# Mutating a minibinder against MraZ

The target is the transcriptional regulator MraZ from Caenispirillum salinarum.

Target sequence: MLALFTGTHTNKVDKKGRVSVPAPFRATLSAQGFEGAWLFPNFTGAQCIEGCGAEFMKKLAAKIEESADPFSETEDDYTSLVFAESQQVAFDPEGRIIIPKAFMEFAGITERASFVGTANRFQIWEPEAREAYMAEKRAARAKTPPRLSARPTEGGMA

Starting binder sequence: GEEELERVVRIIERAIELLIELLEILLKSLKRQIEKIRAEYEKNGGKDKKKALRLIARVVKKYAELIERISEEEFDFMIQTIDFALER

Every structure and outcome here is computed rather than measured, with each effect drawn from a comparison of predicted complexes.

## R14S + K62A

Problem: Going by the prediction, would we regret ordering R14S + K62A in place of the parent sequence, our best design so far?

Solution: Probably, since predicted binding gets worse. Binder R14 rests against target G33, which serine hardly reaches, and binder K62 meets target A68, whereas alanine finds no steady partner. Binder I37 and E40 also lose hold of target P70 and F71. Shortening either side chain could be responsible.

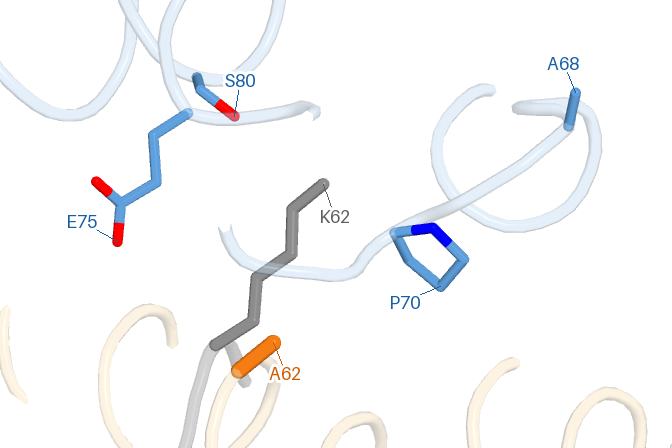
K62A is shown near target A68, P70, E75 and S80, with the old side chain gray, the new one orange and target residues blue. In every panel, a dashed line is a polar contact in that particular model; the text goes by what most predictions agree on, which may be fewer bonds.

## I70F

Problem: After I70F, is the binder predicted to hold the target more or less avidly?

Solution: Less avidly, it seems. On the binder's second helix, I70 lies against target F83. Phenylalanine keeps that contact and adds target W38, so the contacts alone do not explain the loss. The rigid ring may fit less comfortably.

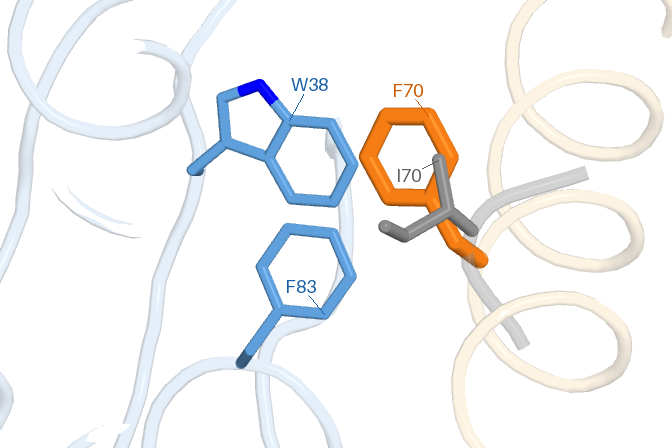
I70F is shown with target W38 and F83.

## Y63R + E73T

Problem: Were the binder to carry Y63R + E73T, how would it fare in the model?

Solution: Likely on par with the parent sequence, which we keep. Binder Y63 leans on target I64, which arginine only grazes. At binder position 73, threonine trades target Q87 for W38 but preserves the hydrogen bond to the target's Q88 backbone. That bond may matter more than glutamate's charge.

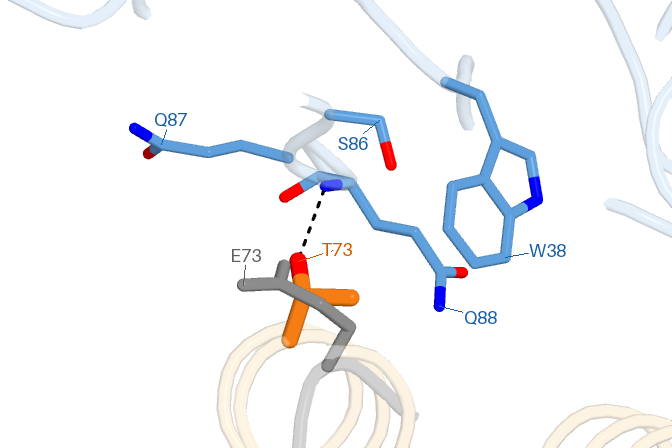
E73T is shown with target W38, S86, Q87 and Q88.

## E40R

Problem: Does E40R strengthen or weaken the predicted complex?

Solution: It does neither. At position 40 of the binder's first helix, glutamate and arginine both lie against target F71. Each has a hydrocarbon stem to offer the ring, which may be why reversing the charge matters little.

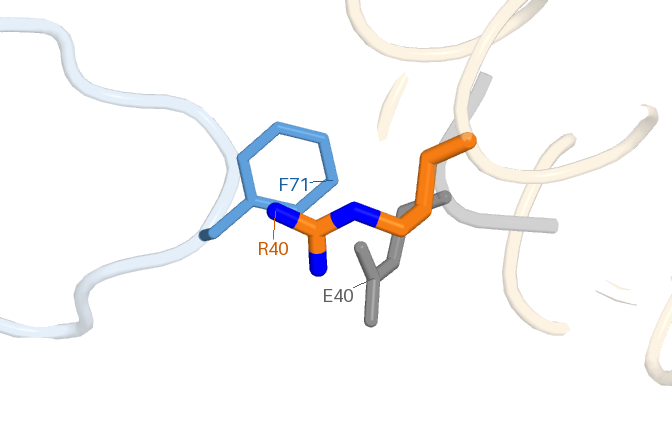
E40R is shown beside target F71.

## R58E + E74I

Problem: Would the model give us cause to regret ordering R58E + E74I?

Solution: Probably, as predicted binding declines. Binder R58 donates hydrogen bonds to the backbone of target P70 and S72, which a negatively charged glutamate cannot do. Binder E74 hydrogen-bonds to target Q88, while isoleucine merely brushes target W38. Both sites lose polar links, so we cannot blame either alone.

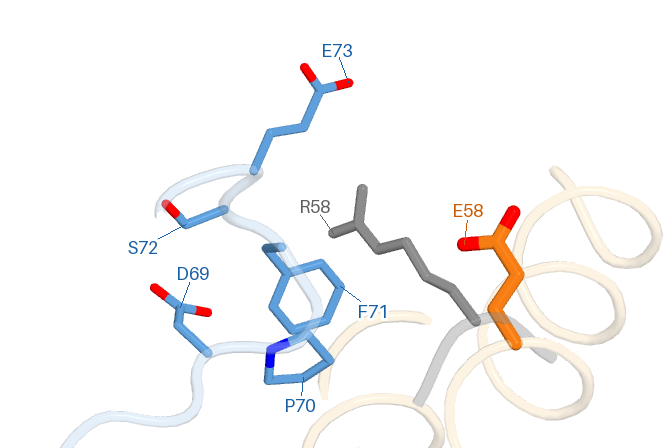
R58E is shown with the target stretch from D69 to E73.

## L66I + R69K

Problem: With L66I + R69K, should we expect more or less avid binding?

Solution: More avid, the model suggests, and this candidate becomes the parent sequence. On the binder's second helix, isoleucine 66 touches target I64 and F83 just as leucine does. Lysine 69 retains arginine's hydrogen bond to the target's S86 backbone but drops the one to A84. The contacts offer no clear reason for the gain, and neither mutation is tested alone.

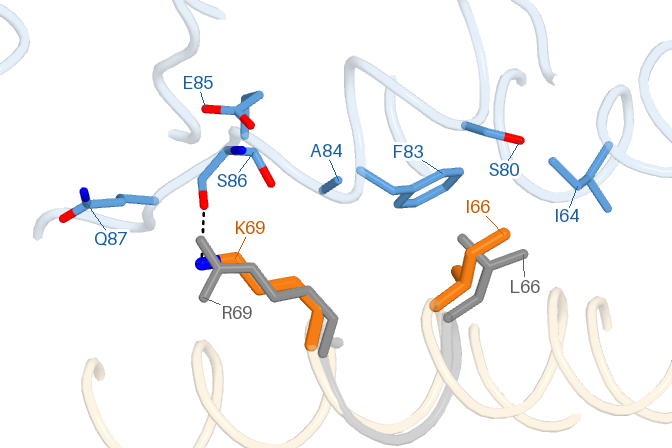
L66I + R69K is shown with target I64, S80 and F83 through Q87.

## I25M + K69Y

Problem: How would a binder carrying I25M + K69Y compare in the prediction?

Solution: Likely worse than the parent sequence. Methionine at binder position 25 meets the same target residues as isoleucine: K58, A61 and A62. Tyrosine at binder position 69 settles against target F83 and A84 but gives up the hydrogen bond to the S86 backbone. Since arginine and lysine both make that bond, its loss is a plausible cause, though methionine may contribute.

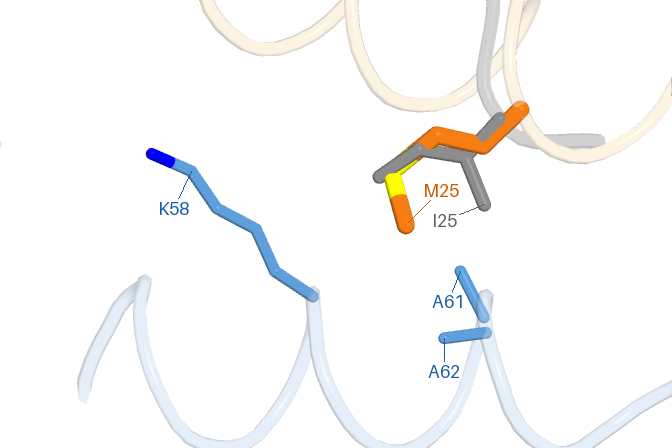
I25M is shown with target K58, A61 and A62.

## R14K + E73K

Problem: Is the modelled complex stronger or weaker with R14K + E73K?

Solution: Weaker. In the parent sequence, binder R14 touches target G33, hydrogen-bonds to the S30 backbone and forms a salt bridge with E35. Lysine keeps only the G33 contact. At binder position 73, lysine skims target S86 through Q88 without the Q88 backbone bond that glutamate and threonine make. Binder K69 also loses its bond to target S86, so several losses may add up.

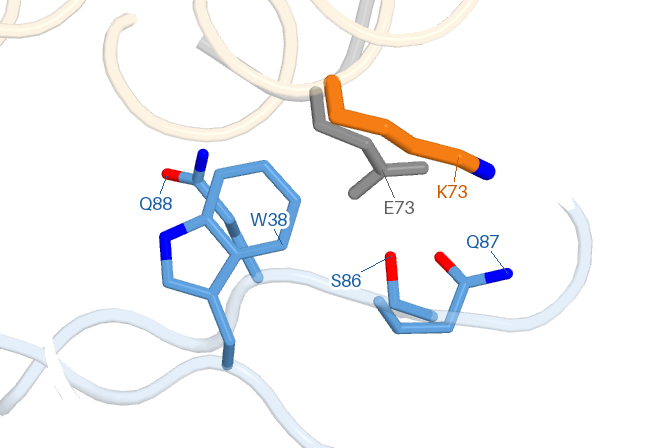
E73K is shown with target W38, S86, Q87 and Q88.

## F77A

Problem: For predicted binding, is F77A an order we would regret?

Solution: Not really; it looks unchanged, and the parent sequence stays. Binder F77 spreads over target F34, E35, Q88, V89 and A90, while alanine reaches only F34 and Q88. Binder Q80 also loses its bond to the target's Q88 backbone. The ring appears dispensable here, a reminder that a broad contact need not be an essential one.

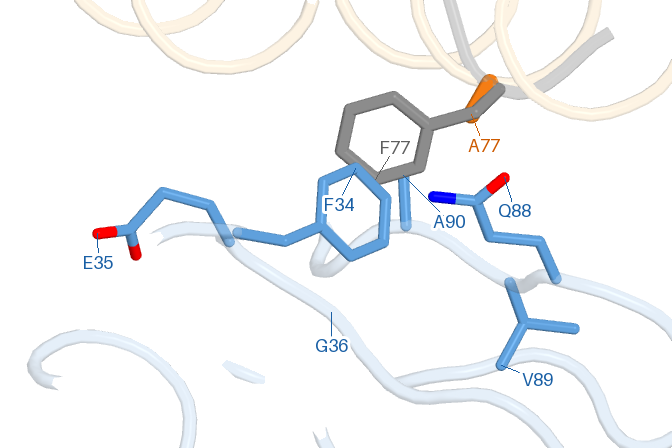
F77A is shown with target F34 through G36 and Q88 through A90.

## A57K

Problem: Does A57K make modelled binding more or less avid?

Solution: Apparently neither. Position 57 sits on the binder's second helix, and neither alanine nor lysine makes steady contact with the target. The added charge presumably has no partner within reach.

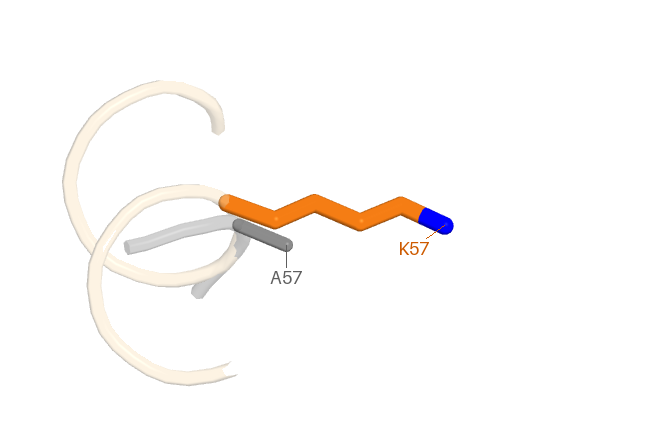
A57K is shown with no target residue close enough to be drawn.

## L18N

Problem: Were the binder to carry L18N, how would we expect it to fare?

Solution: Likely better than the parent sequence, which this candidate now replaces. On the binder's first helix, L18 nestles against target F34, A54 and K58. Asparagine gives up that packing and hydrogen-bonds to the backbone of target G33. Because this is a lone mutation, it earns the credit: a short amide satisfying the loop's backbone seems to suit this spot better than a greasy side chain.

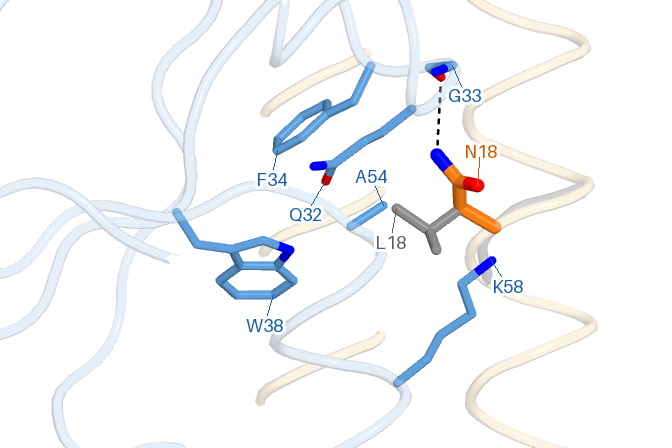
L18N is shown with target Q32, G33, F34, W38, A54 and K58.

## E74S

Problem: In the model, does E74S strengthen or weaken the complex?

Solution: Neither, so we keep glutamate. Serine at binder position 74 still hydrogen-bonds to target Q88, which the earlier isoleucine cannot. A polar group seems sufficient here, with no need for a negative charge.

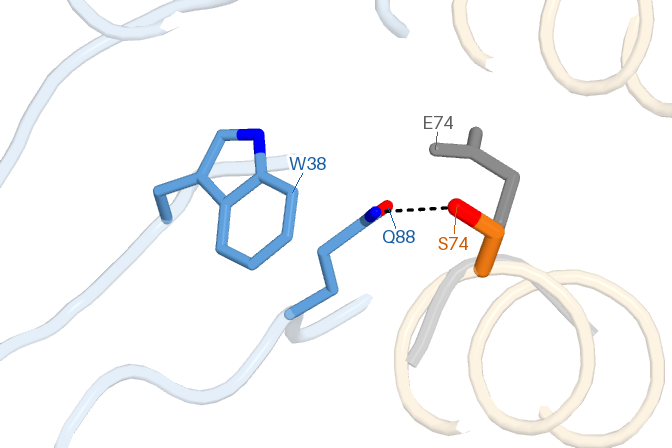
E74S is shown with target W38 and Q88.

## I37V

Problem: Would we regret ordering I37V, judging by the computed binding?

Solution: Not really; the prediction is about the same. Valine, one carbon smaller than binder I37, still rests on target P70, so either branched side chain seems adequate. The salt bridge from binder K62 to target E75 disappears without an evident net cost.

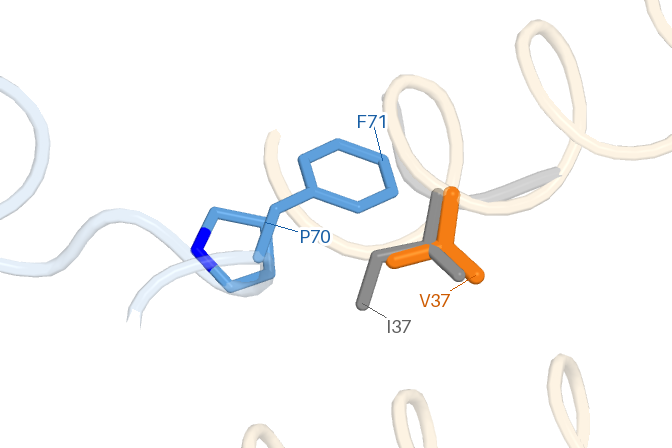
I37V is shown with target P70 and F71.

## R88Q

Problem: After R88Q, is binding expected to be more or less avid?

Solution: Neither, apparently. Binder R88, the C-terminal residue, lies against target P93, and glutamine does likewise. This contact probably has little use for a positive charge.

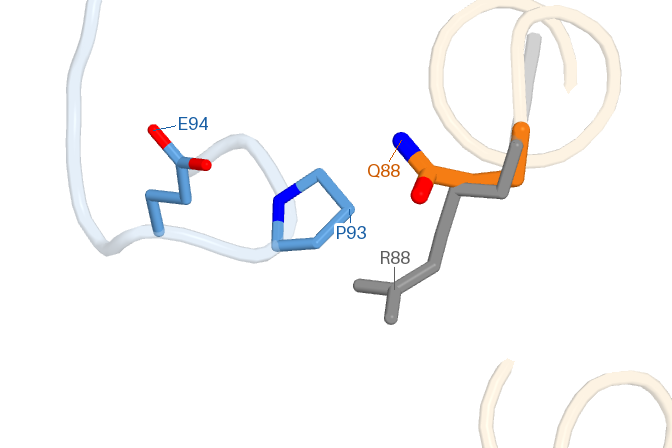
R88Q is shown with target P93 and E94.

## E73G + Q80M

Problem: How would the binder fare in the model if it carried E73G + Q80M?

Solution: Likely worse than the parent sequence. Glycine at binder position 73 loses target W38, Q87 and the Q88 backbone bond, and it may also loosen the helix. Methionine at binder position 80 still touches target V89 and A90 but lacks glutamine's bonds to the Q88 and A90 backbone. Binder E74 lets go of target Q88 too. Together, the mutations plausibly leave this target strand short of polar partners.

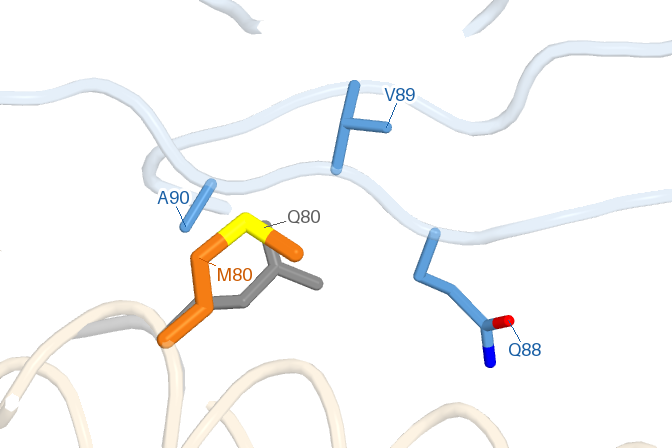
Q80M is shown with target Q88, V89 and A90.

## R58K

Problem: Is R58K predicted to strengthen or weaken the complex?

Solution: It does neither, and arginine stays. Lysine at binder position 58 exchanges the bonds to the backbone of target P70 and S72 for a salt bridge with target E75. Both positive residues find partners in this loop, whereas the earlier glutamate finds none, suggesting that charge matters more than the exact pairing.

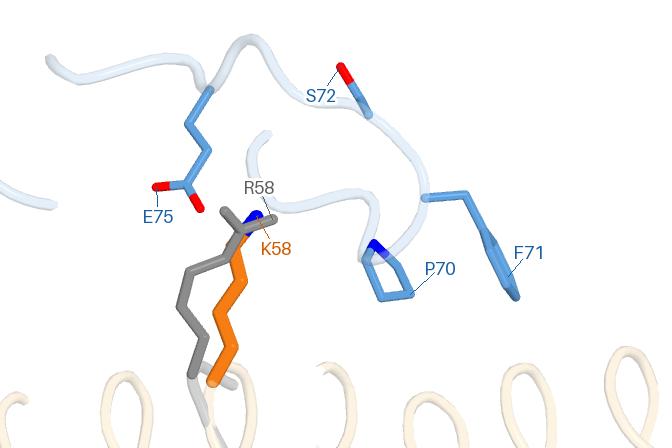
R58K is shown with target P70, F71, S72 and E75.

## E40Q

Problem: On predicted binding, would E40Q be a regrettable order?

Solution: Not really; it comes out about level, and the parent sequence stands. Glutamine at binder position 40 lies against target F71, as glutamate and arginine do. The site seems indifferent to whether its long side chain is negative, positive or neutral.

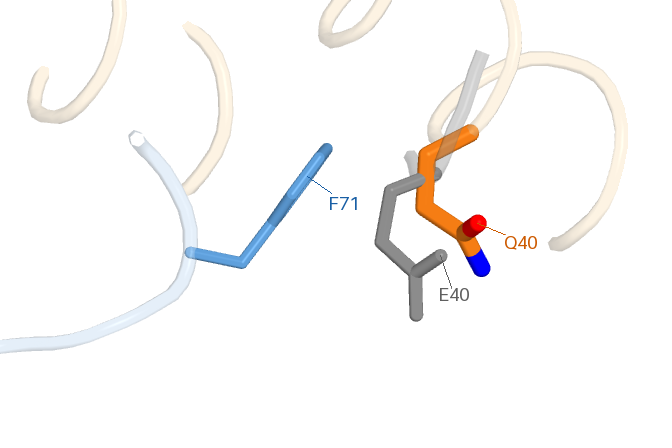
E40Q is shown beside target F71.

## The resulting design

The best design carries L18N + L66I + R69K. It is predicted to bind far better than the starting binder, and its interface is modelled with confidence.

Final binder sequence: GEEELERVVRIIERAIENLIELLEILLKSLKRQIEKIRAEYEKNGGKDKKKALRLIARVVKKYAEIIEKISEEEFDFMIQTIDFALER

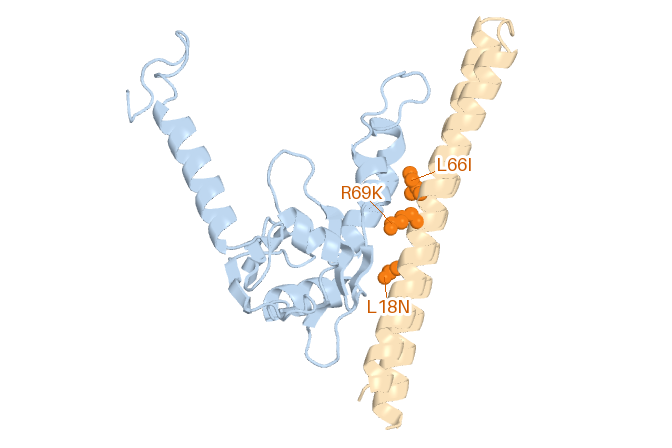
The whole final complex is shown with the target pale blue, the binder pale orange and the side chains that differ from the start as orange spheres.

## What MraZ wants from a binder

The predictions favor polar side chains that reach the target's backbone. The clearest case is binder N18, bonded to target G33. On the second helix, binder K69 engages target S86, E73 engages Q88, and Q80 engages Q88 and A90. They also favor a positive residue at binder position 58 and a hydrogen-bonding one at 74. Support for these second-helix preferences comes partly from paired mutations, so it is less direct.

For packing, the predictions favor branched aliphatic residues at binder positions 66 and 70, against target F83. In the modelled complex, binder I25 also meets target K58, A61 and A62, and binder F84 covers target A90 through P93, though neither is mutated alone. Binder positions 37, 40, 57, 77 and 88 tolerate the replacements tried.

The predictions disfavor phenylalanine at binder position 70. They also disfavor the paired mutations that remove polar links, including those that replace binder R14, put glutamate at 58, tyrosine at 69, or lysine or glycine at 73. Overall, they favor preserving hydrogen bonds to MraZ's loops and strand over adding hydrophobic bulk.